# Mutating an antibody Fv against KhpA

The target is KhpA, a bacterial RNA-binding protein, and the binder is an antibody Fv made of VH and VL chains.

Target sequence: MEELLITLVTGLVEDKAAVQVQKDEPNEEGVTVYHIHVAADDMGRVIGKQGRIAKAIRTVMRAAAVRVGEKIQVDID

Starting Fv: VH: EVQLVESGGGLVQPGGSLRLSCAASGYTFLEHAQHWVRQAPGKGLEWIGGIFSAVDLAIFSPKFKGRFTISADTSKNTAYLQMNSLRAEDTAVYYCARLQNTSGLGYWGQGTLVTVSS VL: DIQMTQSPSSLSASVGDRVTITCRASSSVSSSFLHWYQQKPGKAPKLLIYSASTLQSGVPSRFSGSRSGTDFTLTISSLQPEDFATYYCQQLSNGRTFGQGTKVEIK

Backbone model:
């Protein structure tokens, strides 16, 4: 899951070296939060117009999560 | 125990095609990407590409895009490297590998030799 | 893709020597995305150091990694006979490229 998220985001950003991913332990509801951090100048590329790119990233990640039986949330900051 | 076992290597003529297999065991196949790395005799390591089977996403080094394709059969826990229009410079040992942590390739197969020669 | 230039291409050293291998990136690389591998003849590569400076489990403490700017360094503080191998860096910040390798020979 982390590798997939890194792969999707590094394909979108200029400053690939600033990309960082953190995986939390599953919370009380069994949801694993994945945090991805990008350079400030890249945030617009990752979010996209009206949040469309961020929504696409989350959709791909949810599709993978369903197949592996994992509950996830993606936090882009 | 995580195991990756490559197979399908052999002698092939220039212009030919060959499909390599990476049989994986000891882990949940869909949770991890499978990567292909090659090494020509006496040369360095070269990443070819990988596949995220959970979403059927293959990624490639620009050098190999077009001639090589990567696929998987999740029912068999097996990734494939399809190599077409083979050239002598494609002679190498081909490794299957997987990340052991967030980005380091900690699990490797034994490799399978592909020889492209007339 | 970011290119990694390893230096030296080869070296010979005696048991007990301090050995230093450098990978220079063509542009900025995150420490999180820089790894070192050891490969012995006829064997698959072995992950040695990940995220520039973290030793993989089972790797002796004589191995260490560090960074200065775009230069990443692998150090073997006291070379042992079993350290005869080729060492590769790999970056994953832009593409997934290996350095060309550094062959270490024991005198």
């Amino acid at each position: 899951m982390e590798e997939l998220l890194i792969t999707l985001v590094t394909g979108l950003v200029e400053d690939k070296a600033a990309v960082q991913v953190q995986k939390d332990e599953p919370n009380e509801e069994g949801v694993t939060v994945y945090h991805i951090h990008v350079a400030a100048d890249d945030m617009g590329r990752v979010i996209g117009k009206q949040g469309r790119i961020a929504k696409a990233i989350r959709t791909v990640m949810r599709a993978a999560a369903v197949r592996v039986g994992e509950k996830i949330q993606v936090d882009i900051d | 125990e995580v195991q990756l076992v490559e197979s399908g290597g052999g002698l092939v003529q220039p212009g030919g095609s060959l499909r390599l297999s990476c049989a994986a065991s000891g882990y949940t196949f869909l949770e991890h990407a499978q990567h292909w790395v090659r090494q020509a005799p006496g040369k360095g390591l070269e990443w070819i590409g990988g596949i995220f089977s959970a979403v059927d996403l293959a990624i490639f080094s620009p050098k190999f895009k077009g001639r090589f394709t990567i696929s998987a059969d999740t029912s068999k826990n097996t990734a494939y490297l399809q190599m077409n229009s083979l050239r002598a410079e494609d002679t190498a040992v081909y490794y299957c590998a997987r990340l052991q942590n967030t980005s380091g390739l900690g699990y490797w197969g034994q490799g399978t030799l592909v020889t492209v020669s007339s | 893709d970011i290119q990694m230039t390893q230096s030296p291409s080869s070296l010979s050293a005696s048991v007990g020597d301090r050995v230093t291998i450098t990978c220079r990136a063509s542009s900025s690389v995150s420490s999180s995305f820089l790894h070192w591998y050891q490969q012995k003849p006829g064997k698959a590569p072995k992950l040695l150091i990940y995220s520039a400076s973290t030793l993989q489990s089972g790797v002796p403490s004589r191995f260490s990694g560090s960074r200065s700017g775009t230069d990443f360094t692998l150090t073997i503080s006291s070379l042992q006979p079993e350290d005869f191998a080729t060492y590769y860096c790999q970056q994953l910040s832009n593409g997934r490229t290996f350095g060309q390798g550094t062959k270490v020979e024991i005198k």

The site is largely helical. In the starting model, the VH loops meet target E3, L4 and T7 and a second stretch comprising A63, A64, R67 and V68. The VL loops reach E3, I6, T7, K16, A17 and V19.

Binder residues carry a VH or VL label, and numbering runs sequentially along each chain. Each design is made from, and compared with, the best so far, called the parent. All structures here are models, so every effect on binding is a prediction rather than a measurement.

## Design 1: VH A33L + A54G + N101K

VH A33L + A54G + N101K is predicted to be very harmful. In the parent, VH A54 rests against target A64 and hydrogen-bonds through its backbone to R67, while VH A33 grazes E3 and VH N101 has no stable partner. Glycine removes a packing methyl group and leucine may crowd E3, but the mutant has no reliable pose in which to check either idea.

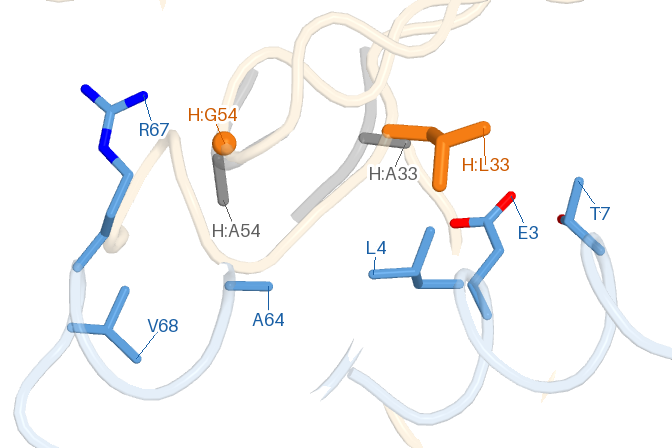
VH A54G + A33L is shown near target E3, A64 and R67, with old side chains gray, new ones orange and target residues blue. Each close-up shows one of several predicted models, with close polar atoms joined by dashes; some don't hold up in repeat predictions, and the text doesn't count them.

## Design 2: VH F52L + T102Q, VL V29L + S30G

With VH F52L + T102Q and VL V29L + S30G, predicted affinity decreases sharply. The parent's VH F52 ring covers target E3, L4 and T7, and VL S30 lies against A17; the other two positions are peripheral. Smaller side chains could weaken both contacts, although the model cannot place this Fv confidently.

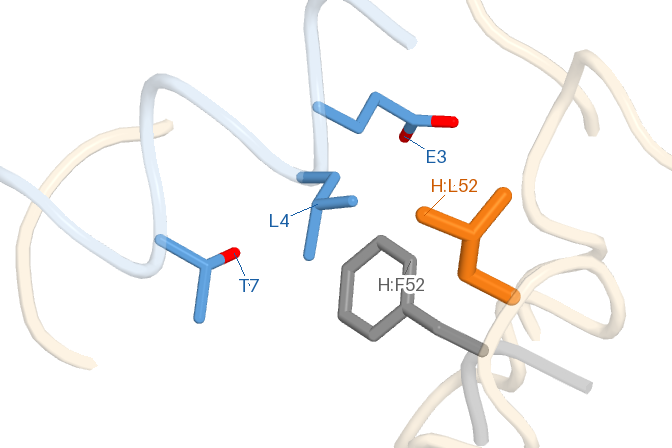
VH F52L is shown with target E3, L4 and T7.

## Design 3: VH L30Y + F52Y + L57W + T102W

VH L30Y + F52Y + L57W + T102W is expected to hurt greatly, and no dependable pose emerges. The mutations enlarge VH L30, which leans on target R67, the well-packed VH F52, and two residues at the margin of the interface. Crowding is plausible, but no single mutation can be blamed.

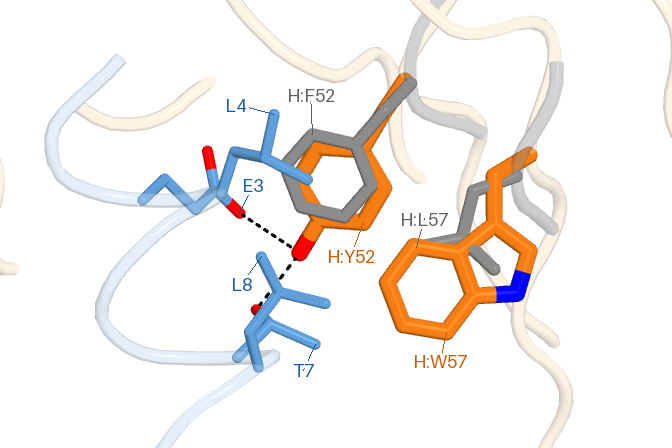
VH F52Y + L57W is shown with target E3, L4, T7 and L8.

## Design 4: VH V55I + L99W, VL V29R

The Fv with VH V55I + L99W and VL V29R is predicted to bind worse. VH I55 keeps valine's contacts with target L4, A63 and A64. VH W99 adds a hydrogen bond to E3 and packing on I6, and VL R29 forms a salt bridge with D15. However, VL S30 loses A17 and VL N94 loses K16, so the new contacts may come at the expense of the existing VL fit.

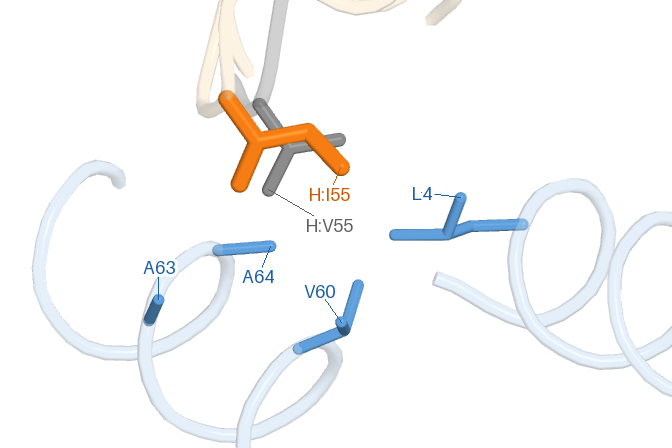
VH V55I is shown with target L4, V60, A63 and A64.

## Design 5: VH V55M + L57I + L99D, VL S30G

VH V55M + L57I + L99D with VL S30G is predicted to be strongly deleterious. VH L99 packs against target E3 in the parent, so aspartate would put two negative charges close together. Methionine also lengthens VH V55 at a contact with L4, A63 and A64. Without a trustworthy pose, these remain possible explanations only.

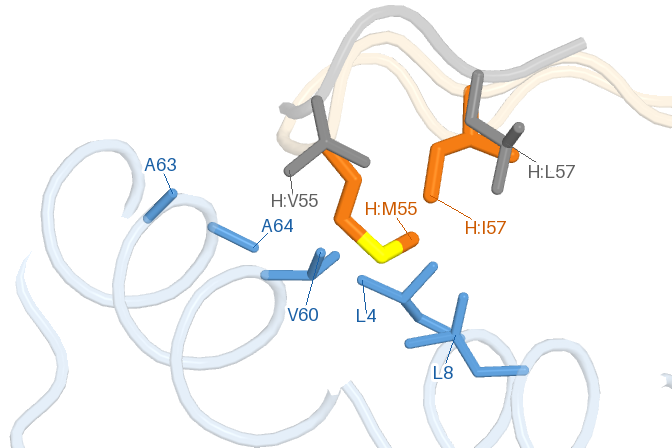
VH V55M + L57I is laid onto the parent's pose beside target L4, L8, V60, A63 and A64.

## Design 6: VH S53G + L99I, VL S28T + S93V

VH S53G + L99I with VL S28T + S93V is predicted to be harmless, though no improvement. VH G53 retains the hydrogen bond to target R67, which uses the backbone, and VH I99 still packs against E3. VL T28 only skims A17, as serine does. New contacts from VL V93 to K16 and VH T74 to R67 bring no clear gain, so the parent stays.

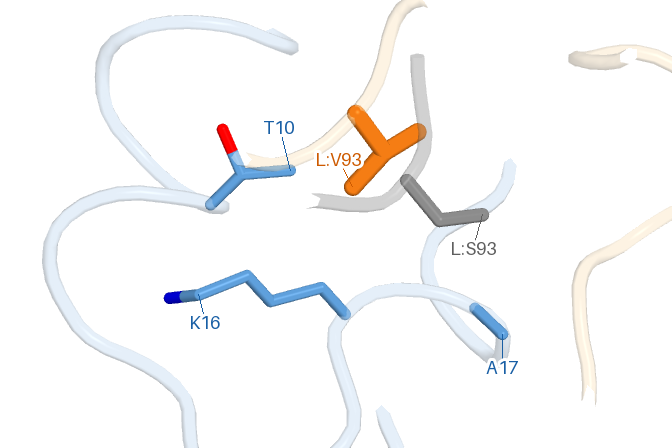
VL S93V is shown with target T10, K16 and A17.

## Design 7: VH L30N + S53T + L99W

Predicted affinity decreases steeply with VH L30N + S53T + L99W. VH N30 only brushes target R67, where leucine packs against it, and VH T53 loses the backbone hydrogen bond to the same arginine. VH W99 reaches I6 as well as E3, apparently without compensating. The pattern suggests that the hold on R67 matters.

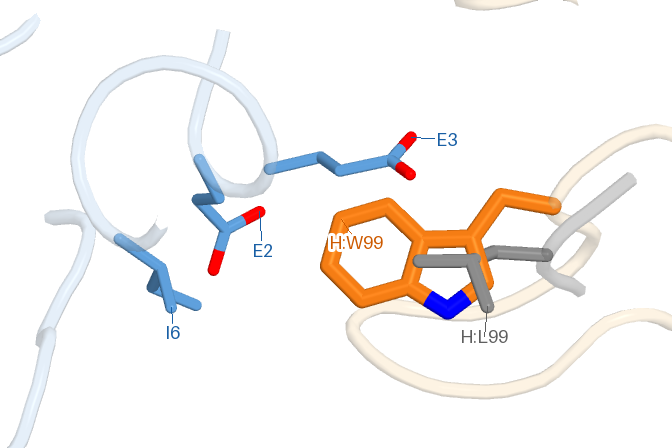
VH L99W is shown with target E2, E3 and I6.

## Design 8: VH L30N + A54K + L99G, VL S30E

VH L30N + A54K + L99G with VL S30E is expected to hurt badly, leaving the binding mode uncertain. All four parent residues touch the target. Lysine at VH 54 would bring bulk and positive charge beside target R67, while glycine at VH 99 leaves no side chain to meet E3. Either could contribute.

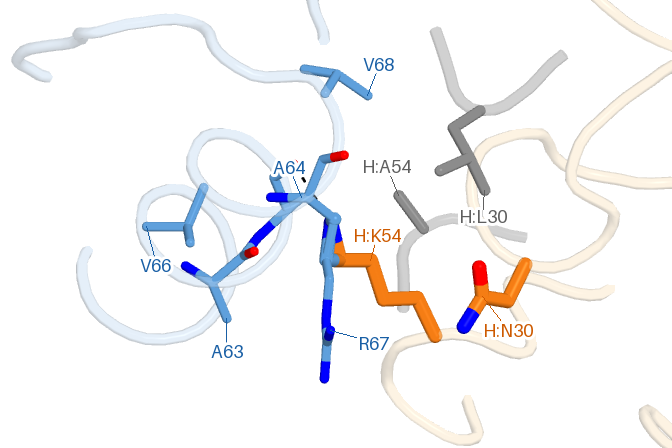
VH A54K + L30N is shown with target A63, A64, R67 and V68.

## Design 9: VH L30Q + E31W + F52L

The VH L30Q + E31W + F52L mutant is predicted to bind far worse. It replaces the residues that pack against target R67, V68 and the E3/L4/T7 patch, and yields no convincing pose. Every design that alters VH F52 fares poorly, which hints that phenylalanine suits this patch, though other mutations always accompany the change.

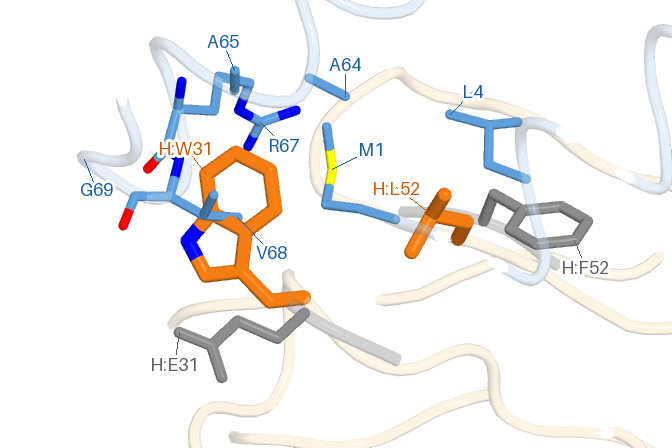
VH F52L + E31W is laid onto the parent's pose near target L4, A64, R67 and V68.

## Design 10: VH E31K, VL L92Y + N94Y + G95Y

VH E31K with VL L92Y + N94Y + G95Y is predicted to be beneficial, and this design becomes the parent. VH K31 keeps the contact with target V68, and its reversed charge allows a salt bridge to E70.

VL L92 has no steady contact, whereas VL Y92 packs against target I6 and hydrogen-bonds to T7 and the E3 backbone. VL Y94 trades asparagine's K16 contact for T7, T10 and G11; glycine's lack of a side chain probably lets the ring lie close to the helix. VL S93 picks up K16, VL R96 loses its hydrogen bond to T7, and VL Y95 finds no lasting partner. Charge pairing and aromatic coverage may both contribute.

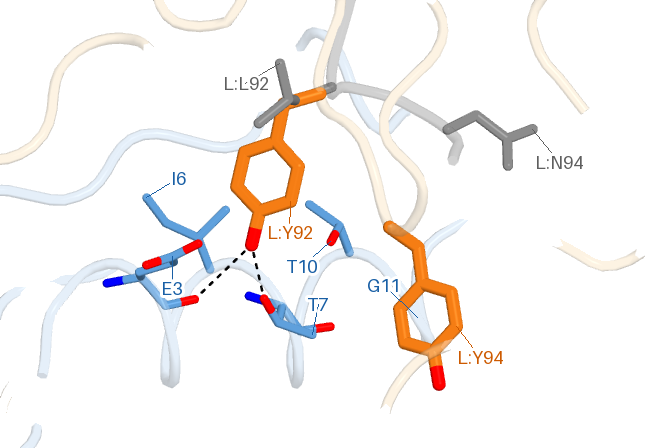
VL N94Y + L92Y is shown with target E3, I6, T7, T10 and G11, with the old binder laid onto the new pose.

## Design 11: VH H35K + A54E, VL S93Q

VH H35K + A54E with VL S93Q is predicted to be highly deleterious. Several contacts look attractive: VH K35 turns histidine's hydrogen bond to target E3 into a salt bridge, VL Q93 bonds to the K16 backbone, and VH D56 pairs with R67. Yet VH E54 loses the backbone bond to R67, and the contacts of VH K31 with E70, VH V55 with V60 and VL S30 with A17 disappear. These losses may outweigh the added polar pairs.

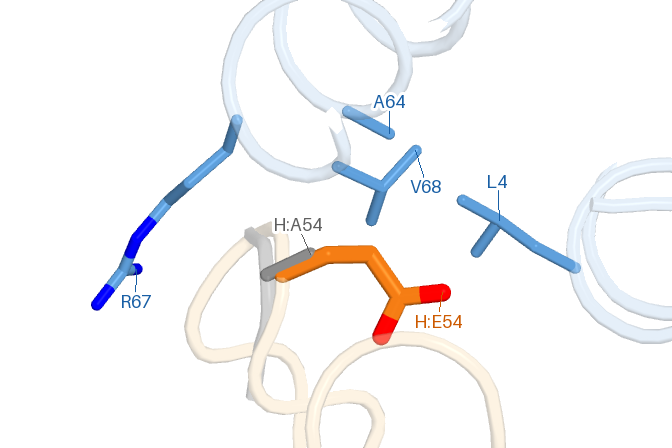
VH A54E is shown with target L4, A64, R67 and V68.

## Design 12: VH K31N, VL S93G + Y94N + R96P

With VH K31N and VL S93G + Y94N + R96P, the Fv is predicted to bind much worse. Two salt bridges go, from VH 31 to target E70 and from VL 96 to E3. VL N94 returns to K16, giving up T7, T10 and G11, and VL Y92 loses I6 and T7. A backbone hydrogen bond from VL G93 to T10 seems small compensation.

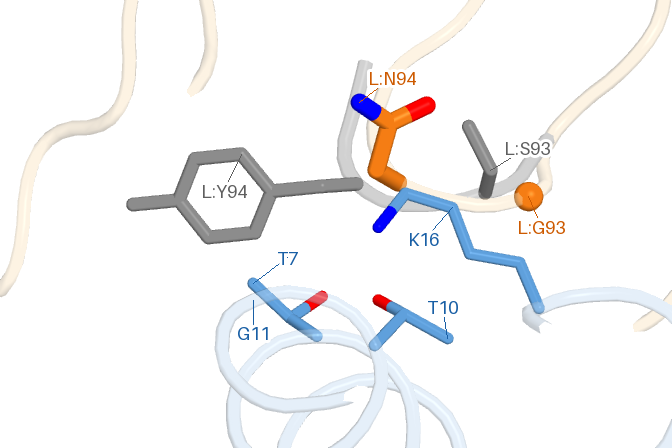
VL Y94N + S93G is shown with target T7, T10, G11 and K16.

## Design 13: VH H35F + S53R, VL Y94V

VH H35F + S53R with VL Y94V is predicted to be severely harmful. No reliable pose is found, so chemistry offers the only clues. Phenylalanine cannot reproduce the VH H35 hydrogen bond to target E3, arginine at VH 53 may repel R67, and valine at VL 94 offers less surface than tyrosine.

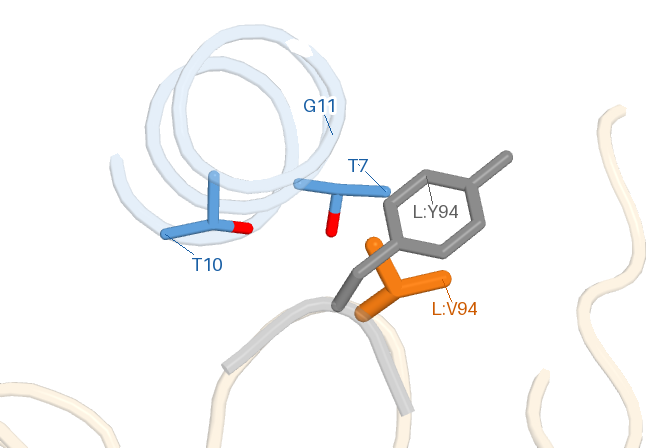
VL Y94V is shown with target T7, T10 and G11.

## Design 14: VH A33P, VL F33S + Y94S

Predicted affinity decreases greatly with VH A33P and VL F33S + Y94S. VH P33 gains packing against target E3, but VL S33 gives up I6 and V19, and VL S94 merely grazes T10 and K16. The VH contacts with E70 and V60 also vanish. Removing two aromatic rings probably loosens the whole interface.

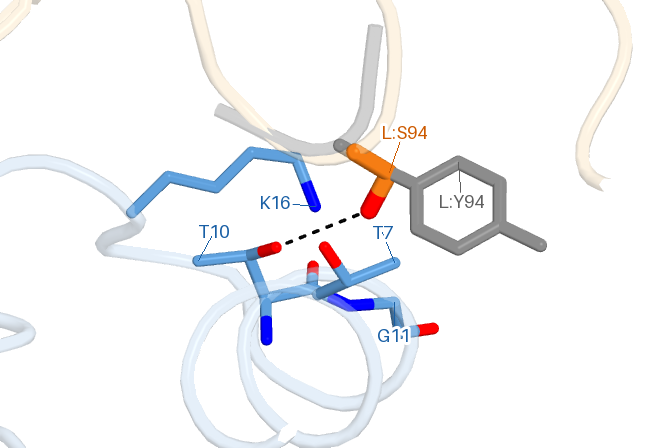
VL Y94S is shown with target T7, T10, G11 and K16.

## Design 15: VH L57I + L99R, VL Y94F

VH L57I + L99R with VL Y94F is expected to hurt. VL F94 still covers target T7 and G11 and makes a backbone hydrogen bond to T10. VH R99 keeps the E3 contact and adds a salt bridge to E2, while VH I57 remains peripheral. The contacts do not explain the decline.

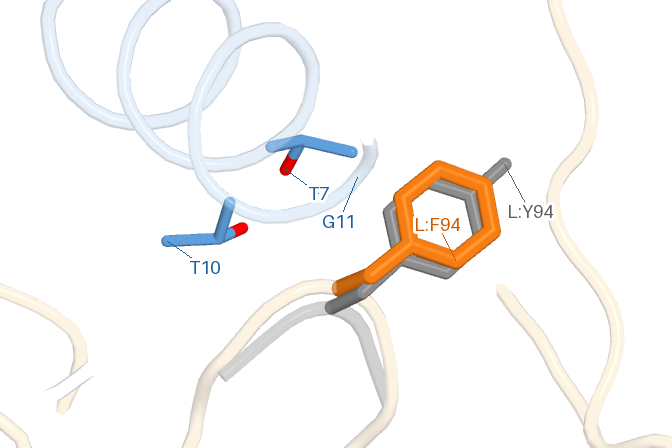
VL Y94F is shown with target T7, T10 and G11.

## Design 16: VH L99S + Q100V + S103T

VH L99S + Q100V + S103T is predicted to be helpful and is carried forward. Where leucine only packs against target E3, VH S99 forms a hydrogen bond, a plausible better match for a carboxylate. VH V100 has no steady contact and VH T103 just reaches I6, but VH T102 now packs there. VL Y92 loses its hydrogen bonds to E3 and T7 while gaining T10, and VL Y94 adds K16. The benefit may reflect this wider adjustment as much as the serine.

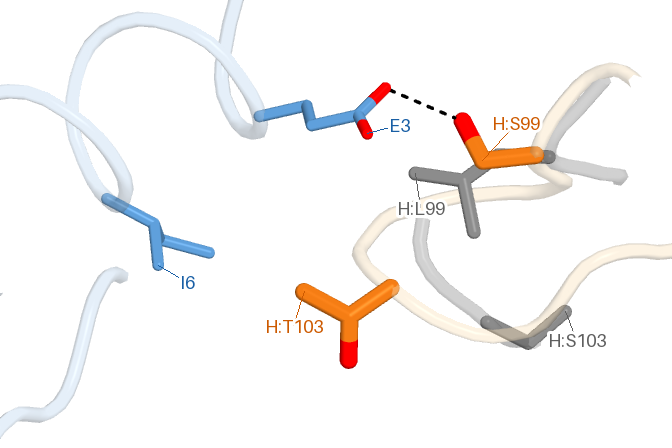
VH L99S + S103T is shown with target E3 and I6.

## The resulting Fv

Design 16 is the best overall, combining VH E31K + L99S + Q100V + S103T with VL L92Y + N94Y + G95Y. It is predicted to bind far better than the starting Fv, with a confidently modeled interface.

Final Fv: VH: EVQLVESGGGLVQPGGSLRLSCAASGYTFLKHAQHWVRQAPGKGLEWIGGIFSAVDLAIFSPKFKGRFTISADTSKNTAYLQMNSLRAEDTAVYYCARSVNTTGLGYWGQGTLVTVSS VL: DIQMTQSPSSLSASVGDRVTITCRASSSVSSSFLHWYQQKPGKAPKLLIYSASTLQSGVPSRFSGSRSGTDFTLTISSLQPEDFATYYCQQYSYYRTFGQGTKVEIK

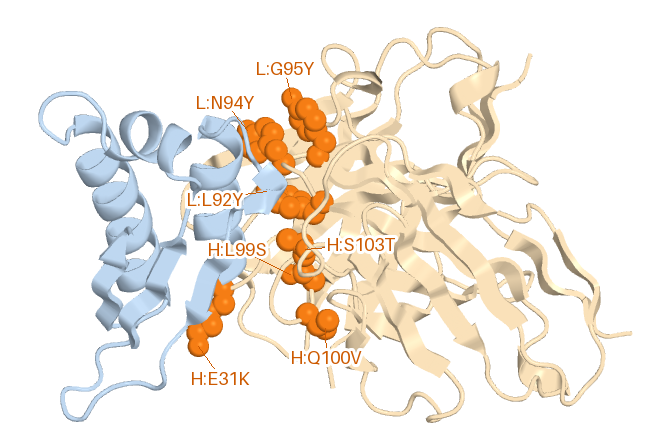
The final complex shows the target in pale blue, the binder in pale orange and side chains that differ from the start as orange spheres.

## What KhpA wants from a binder

The predictions favor a polar setting for target E3, with hydrogen bonds from VH H35 and S99 and a salt bridge from VL R96. Along the same helix they favor aromatic rings: VH F52 on L4 and T7, VL F33 and Y92 on I6, and VL Y94 across T7, T10 and G11.

On the second stretch, the favored arrangement has compact VH A54 and V55 against target A64, VH L30 against R67, and backbone hydrogen bonds to R67 from VH 53 and 54. A positive side chain at VH 31 reaches E70.

The predictions argue against removing those rings, disturbing the hold on R67, or placing tryptophan or a charged residue at VH 99. An extra salt bridge is no guarantee of improvement, especially when established contacts are lost. Because every design changes several residues, these preferences are inferences from combinations.